# Side-chain replacements in an antibody Fv directed at a Streptomyces PTS EIIA domain

A loop leucine, approached by two of the antibody's heavy-chain loops, is the most distinctive residue of this site. The target is a PTS EIIA type-2 domain-containing protein from Streptomyces, possibly a single domain of it, and the binder is an antibody Fv. All structures are models, and whether a change helps or harms binding is a computed prediction that no measurement has confirmed.

Target sequence: MLSGYLTEETVSVRLGAGDKEGAIHEMARLLARSGKVADVDELVATALRREEQGTTGLGEEIAIPHAKTDAVTAPVVGFARSAEGIEWGSLDGTRAKLVFMIAVPEAAAGDEHLRILALLSRKLMDTGFRERLTAAADESAVLGVLREVG

Starting Fv: VH: QVQLLESGGKLVKPGGSLRLSCAASGFTFSDSYSIWIRQAPGKGLEWISYINNYDGFAIYADSLMGRFTISRDNAKNSLYLQMNSLRTEDTAVYYCARATKKKKKGKVIGYIVDHWGQGTLVTVSS VL: DIVMTQSPLSLPVTPGEPASISCRSSQSSEKPWRQRKREWYLQKPGQSPQLLIYLLSNRASGVPDRFSGSGSGTDFTLKISRVEAEDAGVYYCMQRRMGLLTFGGGTKVEIK

Computed backbone of the complex, before any changes:
Amino acid sequence: MLSGYLTEETVSVRLGAGDKEGAIHEMARLLARSGKVADVDELVATALRREEQGTTGLGEEIAIPHAKTDAVTAPVVGFARSAEGIEWGSLDGTRAKLVFMIAVPEAAAGDEHLRILALLSRKLMDTGFRERLTAAADESAVLGVLREVG
Amino acid sequence: QVQLLESGGKLVKPGGSLRLSCAASGFTFSDSYSIWIRQAPGKGLEWISYINNYDGFAIYADSLMGRFTISRDNAKNSLYLQMNSLRTEDTAVYYCARATKKKKKGKVIGYIVDHWGQGTLVTVSS
Amino acid sequence: DIVMTQSPLSLPVTPGEPASISCRSSQSSEKPWRQRKREWYLQKPGQSPQLLIYLLSNRASGVPDRFSGSGSGTDFTLKISRVEAEDAGVYYCMQRRMGLLTFGGGTKVEIK
């Protein structure tokens, strides 16, 4: 269930970063508001190493940077929205306007981060869901939309 | 040249399990995404699943309801499809395919399914 | 879910004549980048599918220039300016979304 991984504190309607690396930093700081991030710098480093192996830009204006690292003490998800979009190197050439970050501890059972990623990816195929995320007026409204997942 | 060779297709009974393999050669397997597609006898093409080339992220067609699992081993240049709880409607030729990035002036403009294997026949019958 | 409707289902043609195959997506075409993620494939008798056209209108390597693709909105078309005997087979349109592939039902081109 996606809603168990997010709170209003890990959601932002305005991602201020102008590039991918800045966005990953900003997303990691957003996740840290949960109290579940023991080491923000290591979370960022792990997410950037993953990004160097291949883009986490899904296309259709969506990116989902992710990391499996003991820099977090429990699974946590964040969301932020960028009006201008951020170049993510996505395979379809679109810029990322809806950005999620997924972080799970190394001890997480099986491939928990991949299961969360799959859940998000399938729900994001729903155009109505994406439109409601885009149109939500504030973080509380965004969280309300995200709680409909699962 | 680019080659994708499926194997493991055979006759199985309903409720059975089967693992298909796809051997890749003639290209850098770890630079491409991998896909399974099937074609029931006399029918059209149906996408099954894709898997990325880095951390094993995969998505599946809704109709498969968690019965199929895609995986890959880049060191062995191999793609796999584990099929469980097989039904008669799973009877088909199963193709593996690759998707590669297309670039224009150094910018990725898309990724395209550009090569298919020969297929392997799976028959699910009593 | 997206449905791809292909027409015609069967297309008998005389060698040397033009052919046209249409495909319609059930999805609204509100985003230009979604409209471009459209491919055409040919499956010749006894063979696996082969790529003909990618990203709506680009010919794949080795595909003769008698093949062309076009389209806008929900509709896209494959044209063959002069059909040759080796063009026989089943043609499939396809639309991609973030790794999901949706195929049309196919058009069987038969040489008379």
């Amino acid at each position: 269930m996606l809603s168990g991984y997010l709170t209003e504190e890990t959601v932002s309607v305005r991602l201020g970063a102008g590039d991918k690396e800045g966005a990953i930093h900003e997303m990691a700081r957003l996740l840290a508001r949960s109290g579940k991030v023991a080491d923000v710098d290591e979370l960022v480093a792990t997410a950037l190493r993953r990004e160097e192996q291949g883009t986490t830009g899904l296309g259709e204006e969506i990116a989902i940077p992710h990391a499996k690292t003991d820099a977090v003490t429990a699974p946590v998800v964040g969301f932020a929205r960028s009006a201008e979009g951020i170049e993510w190197g996505s395979l379809d050439g679109t810029r990322a306007k809806l950005v999620f970050m997924i972080a799970v501890p190394e001890a997480a059972a099986g491939d928990e981060h991949l299961r969360i990623l799959a859940l998000l990816s399938r729900k994001l195929m729903d155009t109505g869901f994406r439109e409601r995320l885009t149109a939500a007026a504030d973080e509380s409204a965004v969280l309300g939309v995200l709680r409909e997942v699962g | 040249q680019v080659q994708l060779l499926e194997s493991g297709g055979k006759l199985v009974k309903p409720g059975g399990s089967l693992r298909l393999s796809c051997a890749a050669s003639g290209f850098t397997f770890s630079d491409s995404y991998s896909i399974w597609i099937r074609q029931a006898p006399g029918k059209g093409l149906e996408w099954i699943s894709y898997i990325n080339n880095y951390d094993g992220f995969a998505i599946y067609a809704d109709s498969l309801m968690g019965r199929f699992t895609i995986s890959r081993d880049n060191a062995k240049n191999s793609l796999y499809l584990q099929m469980n709880s097989l039904r008669t409607e799973d009877t088909a030729v199963y193709y593996c395919a690759r998707a590669t990035k297309k670039k224009k002036k150094g910018k990725v403009i898309g990724y395209i399914v550009d090569h298919w294997g020969q297929g392997t026949l799976v028959t699910v019958s009593s | 879910d997206i449905v791809m409707t292909q027409s015609p289902l069967s297309l008998p043609v005389t060698p040397g004549e033009p052919a046209s195959i249409s495909c319609r997506s059930s999805q609204s075409s509100e985003k230009p980048w979604r409209q471009r993620k459209r491919e055409w494939y040919l499956q010749k008798p006894g063979q696996s599918p082969q790529l003909l056209i990618y990203l709506l209108s680009n010919r794949a390597s080795g595909v003769p220039d008698r093949f062309s693709g076009s389209g806008s909105g929900t509709d896209f078309t494959l044209k063959i300016s002069r059909v040759e005997a080796e063009d026989a087979g089943v043609y499939y349109c396809m639309q991609r979304r973030m790794g999901l592939l949706t195929f049309g039902g196919g058009t069987k081109v038969e040489i008379k």

HC and LC mark the binder's heavy and light chains, each numbered sequentially and not by an antibody convention. Initially, HC Y33, G110 and Y111 meet that leucine, target L91. CDR-H2 lies against target R50, H66 and L117, while the light-chain loops cover target E60 and M125. Each step is compared with the parent sequence, the best design up to that point.

## 1. LC L100D

The replacement LC L100D has a large positive predicted effect. This CDR-L3 position packs on target M125 as either leucine or aspartate. Elsewhere, HC K107 gains packing and a hydrogen bond to the backbone of target G93, while LC R97 loses its salt bridge with target E60. The local contact does not explain the gain, although a shorter side chain may fit more easily. The variant becomes the parent sequence.

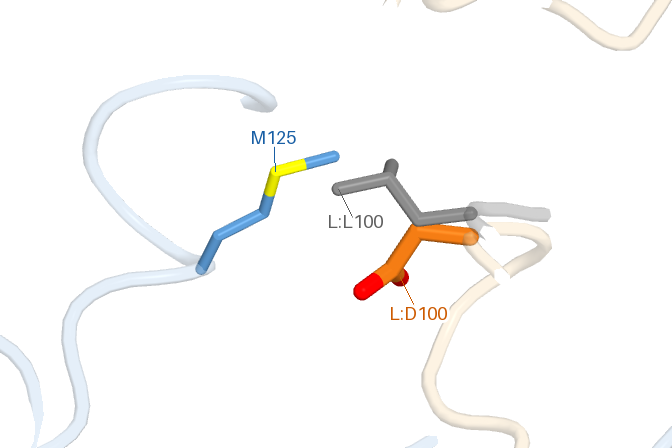
LC L100D beside target M125, with the old side chain gray, the new one orange and target residues blue. Only one of the repeated predictions is pictured each time, with dashes for its possible hydrogen bonds; the text counts only contacts that most of the models share.

## 2. HC V108Y and LC R97V

With HC V108Y and LC R97V, the Fv is a much poorer predicted binder. In the parent sequence, HC V108 packs on target L91, and LC R97 lies against target E60 and M125, hydrogen-bonding to the latter's backbone. The variant has no reliable modelled pose. Crowding by tyrosine or valine's inability to make that hydrogen bond could be responsible.

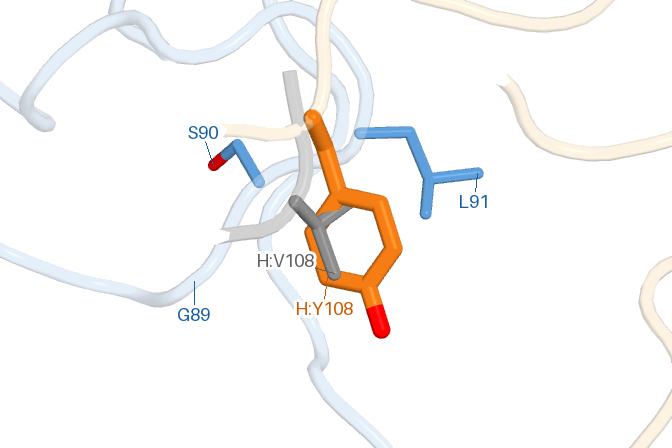
HC V108Y with target G89, S90 and L91.

## 3. HC N52T and HC K101N

Predicted affinity is lower after HC N52T and HC K101N. HC N52 only grazes target R50, whereas HC K101 packs on target L91; neither new residue keeps a steady contact. HC K107 also releases target E87 and G93, although HC L91-facing Y111 gains a backbone hydrogen bond. Asparagine may be too short to supply the packing of lysine's hydrocarbon stem, but its effect is not isolated.

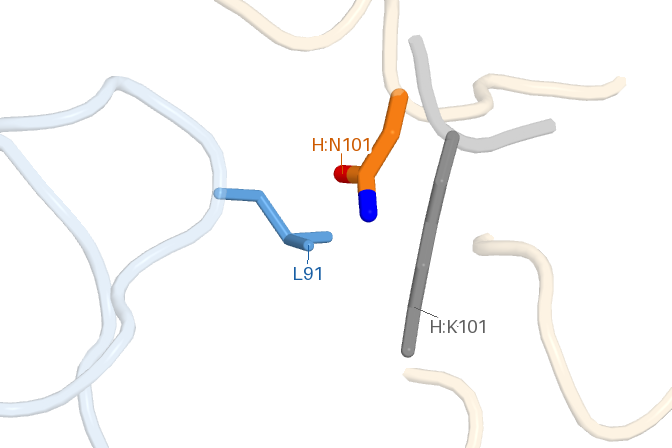
HC K101N beside target L91.

## 4. HC F57R

HC F57R is predicted to destabilize the complex severely. The CDR-H2 phenylalanine rests on target L58, L117 and S121, and with arginine the Fv cannot be placed with confidence. This largely nonpolar patch probably suits an aromatic ring better than a charged group that is costly to remove from water.

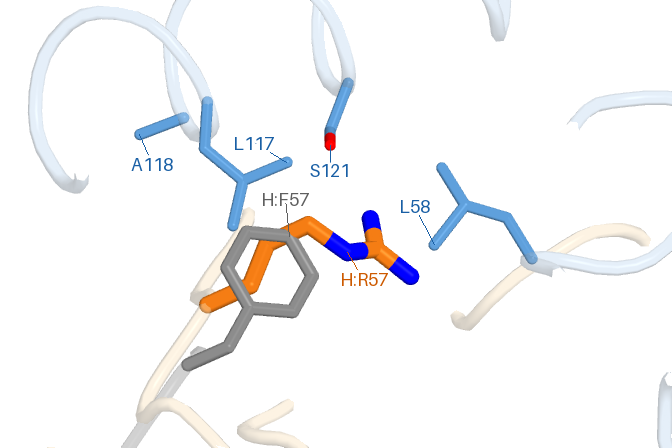
HC F57R with target L58, L117, A118 and S121.

## 5. LC K31F and LC M98F

Combining LC K31F with LC M98F gives a strongly negative predicted effect. The first removes a charge near target K97, but its ring only brushes target T127 and R130. At LC 98, methionine contacts target L58, E60, L124 and M125, while phenylalanine retains just L58 and M125. A rigid ring may follow this surface less well than a flexible chain. HC Y33 also loses its packing on target L91.

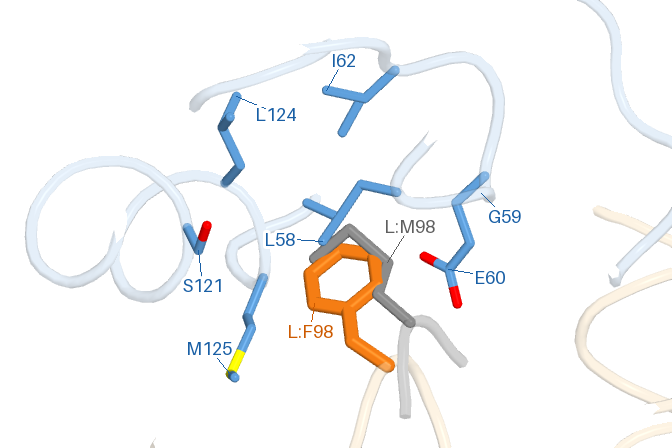
LC M98F among target L58, G59, E60, I62, S121, L124 and M125.

## 6. LC R34E

LC R34E yields a poorer predicted binder. The CDR-L1 arginine forms a salt bridge with target E60, despite lying near the like-charged target R130. Glutamate makes no stable contact with either. Pairing with the target's acid therefore appears to be worth more than relieving the repulsion.

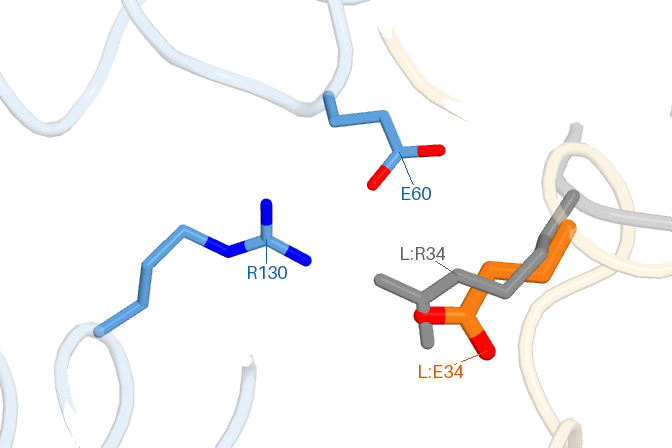
LC R34E with target E60 and R130.

## 7. HC Y54D and LC R97E

Together, HC Y54D and LC R97E lower predicted affinity. HC D54 forms a salt bridge with target R50 but gives up the tyrosine's packing on target Q53 and G54. LC E97 pairs with target R130, yet sits against the like-charged target E60 and loses the packing and backbone hydrogen bond at target M125. The new ion pairs apparently fail to repay these costs, so the parent sequence stands.

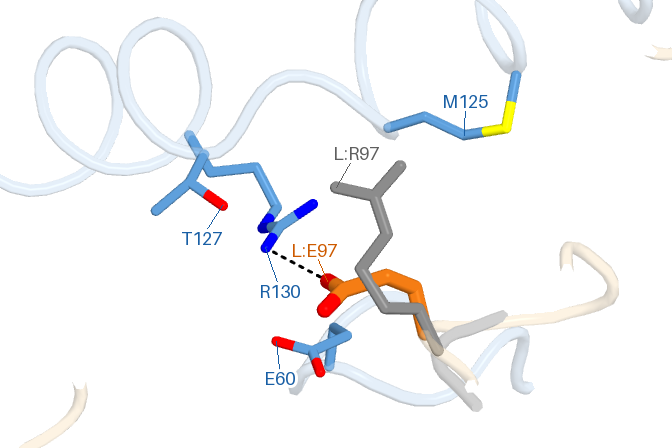
LC R97E with target E60, M125, T127 and R130.

## 8. LC D100E

The predicted effect of LC D100E is negative. Both acids pack on target M125, but HC K107 loses its hold on target E87 and G93. New contacts from HC Y111 to target L91 and from LC M98 to target I62 evidently do not compensate. Since the charge is unchanged, the result suggests that length matters here, in keeping with step 1.

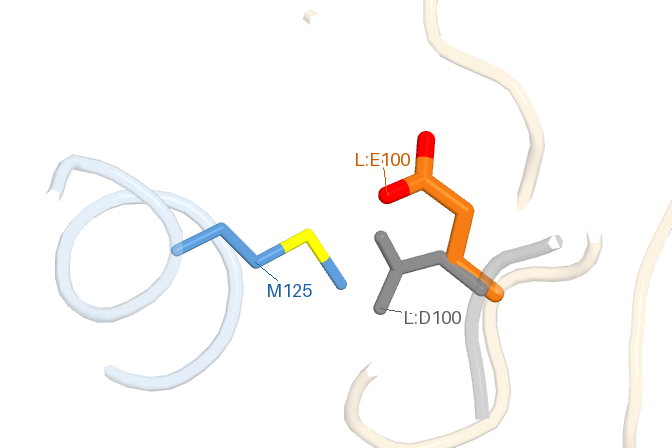
LC D100E beside target M125.

## 9. HC F57Y and LC K37R

The pair HC F57Y and LC K37R is predicted to destabilize the complex greatly. Tyrosine stays on target L117 and S121 and adds a hydrogen bond to the serine, but leaves target L58. Arginine reproduces the lysine's salt bridges with target E60 and D92, while HC K107 loses target G93. Such modest changes scarcely explain the size of the loss, though a polar group at HC 57 may again be unwelcome.

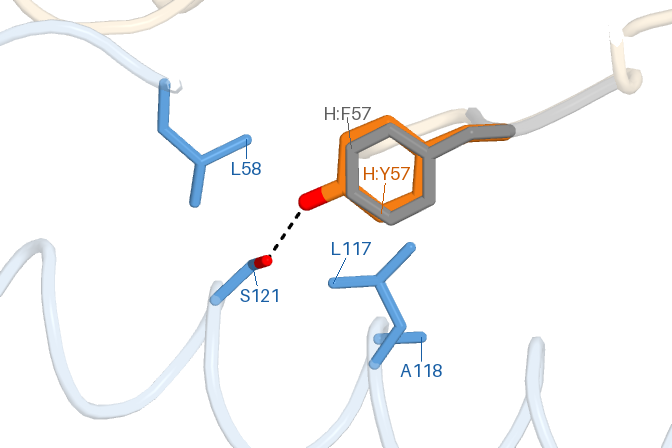
HC F57Y with target L58, L117, A118 and S121.

## 10. HC I109L

HC I109L leaves predicted affinity essentially unchanged. Isoleucine only skims target L91, D92 and G93, and leucine skims the last two. Neighbouring CDR-H3 contacts shift, with the backbone hydrogen bond to target L91 passing from HC G110 to HC Y111. This marginal position seems to tolerate either isomer, and the parent sequence keeps isoleucine.

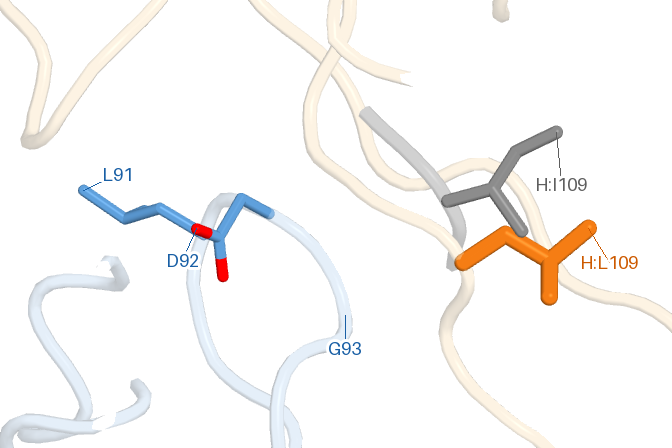
HC I109L with target L91, D92 and G93.

## 11. HC D55S and LC M98E

A far poorer predicted binder results from HC D55S and LC M98E. No dependable pose emerges, so only the former contacts can guide interpretation. Serine cannot reproduce the aspartate's salt bridge with target R50, which accompanies a hydrogen bond to target H66. Glutamate would bring a charge among target L58, L124 and M125, next to the acidic E60. Either replacement could be damaging.

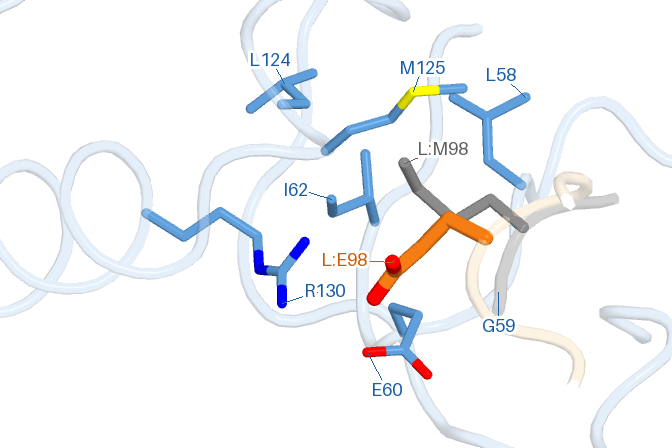
LC M98E, laid onto the earlier design's pose, with target L58, G59, E60, I62, L124, M125 and R130.

## 12. HC Y111L and LC K37Q

HC Y111L and LC K37Q are together predicted to stabilize the complex. Leucine keeps the tyrosine's packing on target L91, so an aromatic ring appears unnecessary there. Glutamine still packs on target D92 but gives up the lysine's salt bridges with target E60 and D92. The contacts do not account for the improvement, and neither replacement can be credited alone. Both enter the parent sequence.

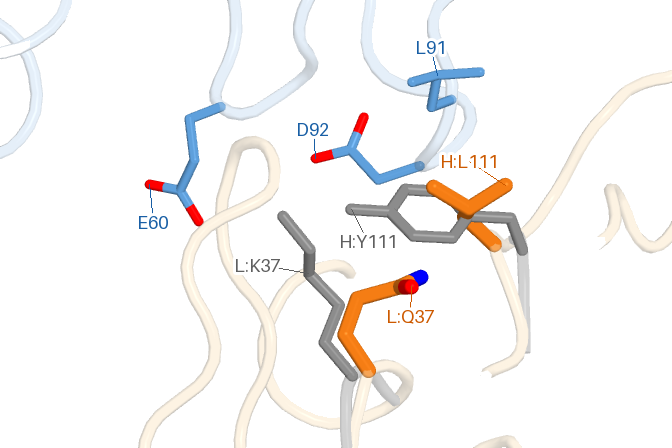
LC K37Q and HC Y111L with target E60, L91 and D92.

## 13. LC R34K

Predicted affinity is lower with LC R34K. Lysine loses the arginine's packing and salt bridge at target E60 while remaining near target R130, and a new bridge from LC K31 to target E61 does not rescue it. Taken with step 6, this suggests that the position needs arginine's reach and broad guanidinium group as well as its charge.

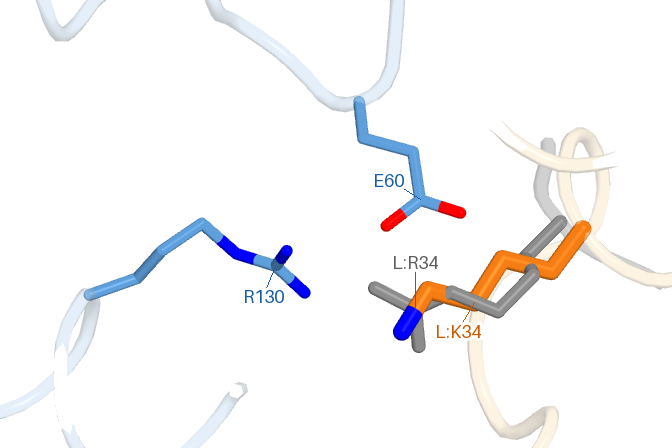
LC R34K with target E60 and R130.

## 14. HC D55E and LC D100V

With HC D55E and LC D100V, the Fv is a better predicted binder. Glutamate preserves the salt bridge with target R50 and the hydrogen bond to target H66, and its longer chain adds packing on target H66 and L114. Valine remains on target M125, and LC R97 regains its bridge with target E60. HC F57 shifts from target L58 and S121 toward A118. A longer acid and a compact nonpolar residue are both plausible contributors, and the pair is carried forward.

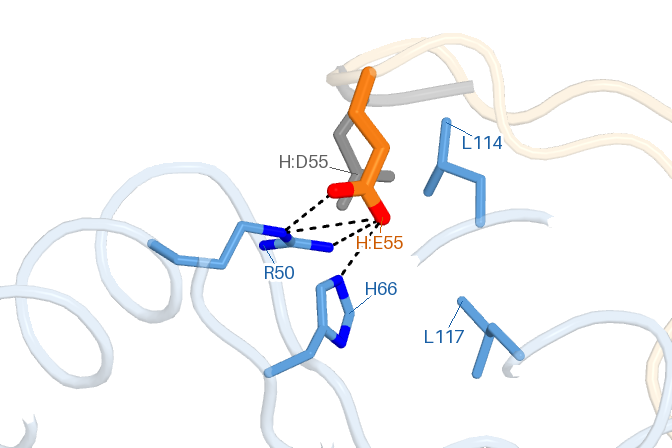
HC D55E with target R50, H66, L114 and L117.

## 15. HC Y54T and HC E55Q

HC Y54T with HC E55Q has a large negative predicted effect. Threonine still touches target Q53 but no longer covers G54. Glutamine, though similar to glutamate in shape, keeps no lasting contact with target R50, H66 or L114. Loss of the negative charge is a likely cause, although the smaller neighbour may contribute.

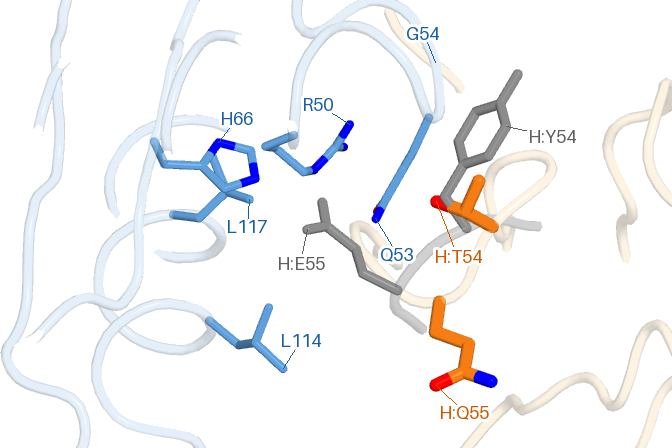
HC Y54T and HC E55Q with target R50, Q53, G54, H66, L114 and L117.

## 16. HC Y54W and LC M98K

Introducing HC Y54W and LC M98K makes predicted affinity much lower. Tryptophan keeps target Q53 and exchanges G54 for R50. Lysine gains a salt bridge with target E60 and a hydrogen bond to the backbone of target L124, but loses target I62 and approaches the like-charged R130. Placing a charge on this largely nonpolar surface may cost more than the new bonds return.

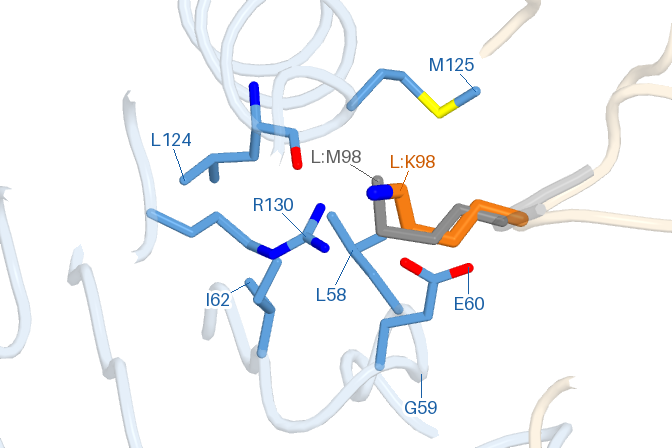
LC M98K among target L58, G59, E60, I62, L124, M125 and R130.

## 17. HC E55I

HC E55I is predicted to destabilize the complex substantially. Isoleucine retains none of the glutamate's contacts with target R50, H66 and L114. HC F57 moves from target A118 to L58, and HC K107 loses its bonds to target E87 and G93. This single replacement supports the inference from steps 11 and 15 that HC 55 needs a carboxylate.

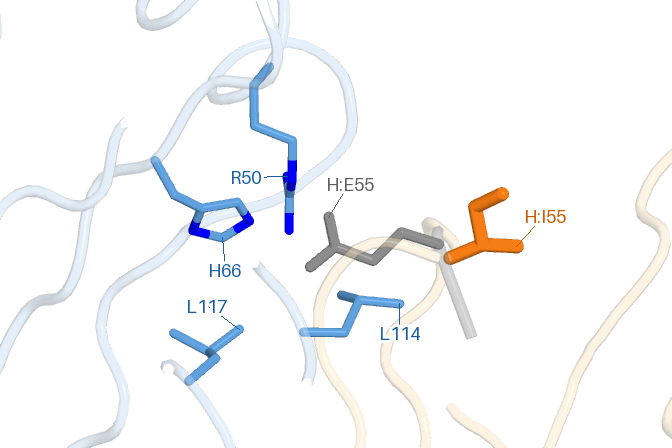
HC E55I with target R50, H66, L114 and L117.

## The final design and the requirements of the site

The best design is that of step 14, which differs from the start by HC D55E, HC Y111L, LC K37Q and LC L100V. It is a far better predicted binder than the starting Fv, and its interface is modelled with confidence.

Final Fv: VH: QVQLLESGGKLVKPGGSLRLSCAASGFTFSDSYSIWIRQAPGKGLEWISYINNYEGFAIYADSLMGRFTISRDNAKNSLYLQMNSLRTEDTAVYYCARATKKKKKGKVIGLIVDHWGQGTLVTVSS VL: DIVMTQSPLSLPVTPGEPASISCRSSQSSEKPWRQRQREWYLQKPGQSPQLLIYLLSNRASGVPDRFSGSGSGTDFTLKISRVEAEDAGVYYCMQRRMGVLTFGGGTKVEIK

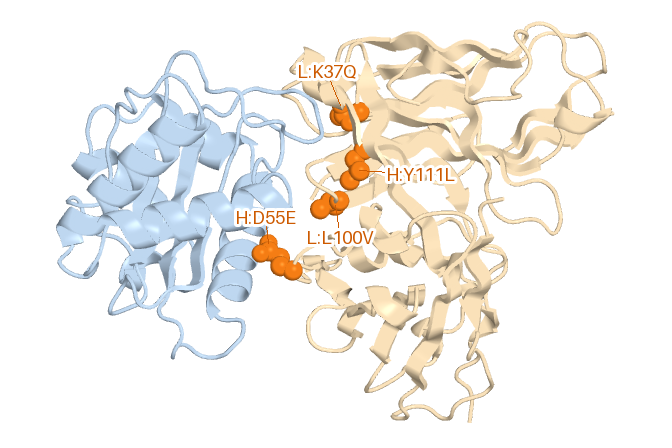
The final complex, with the target pale blue, the binder pale orange and the side chains that differ from the start shown as orange spheres.

The predictions favor specific charged partners for two parts of the target: an acid at HC 55 for target R50 and H66, and arginine at LC 34 for target E60. LC R97 also pairs with that glutamate and bonds to the backbone of target M125.

Elsewhere they favor close packing: HC F57 on target L117 and A118, LC M98 among target L58, I62 and M125, and a short side chain at LC 100. HC Y54 covers target Q53 and G54, although it, LC R97 and LC M98 are only ever replaced in pairs with other positions. Target L91 is held by HC Y33, K101, V108 and L111 and by the backbone of HC G110, with HC K107 engaging target E87 and G93 alongside.

The changes to avoid, on these predictions, are removing the acid at HC 55, exchanging the arginine at LC 34, adding polarity at HC 57, and placing a charge or rigid ring at LC 98. A new salt bridge is not by itself a sign of higher predicted affinity, particularly when it comes at the expense of existing packing.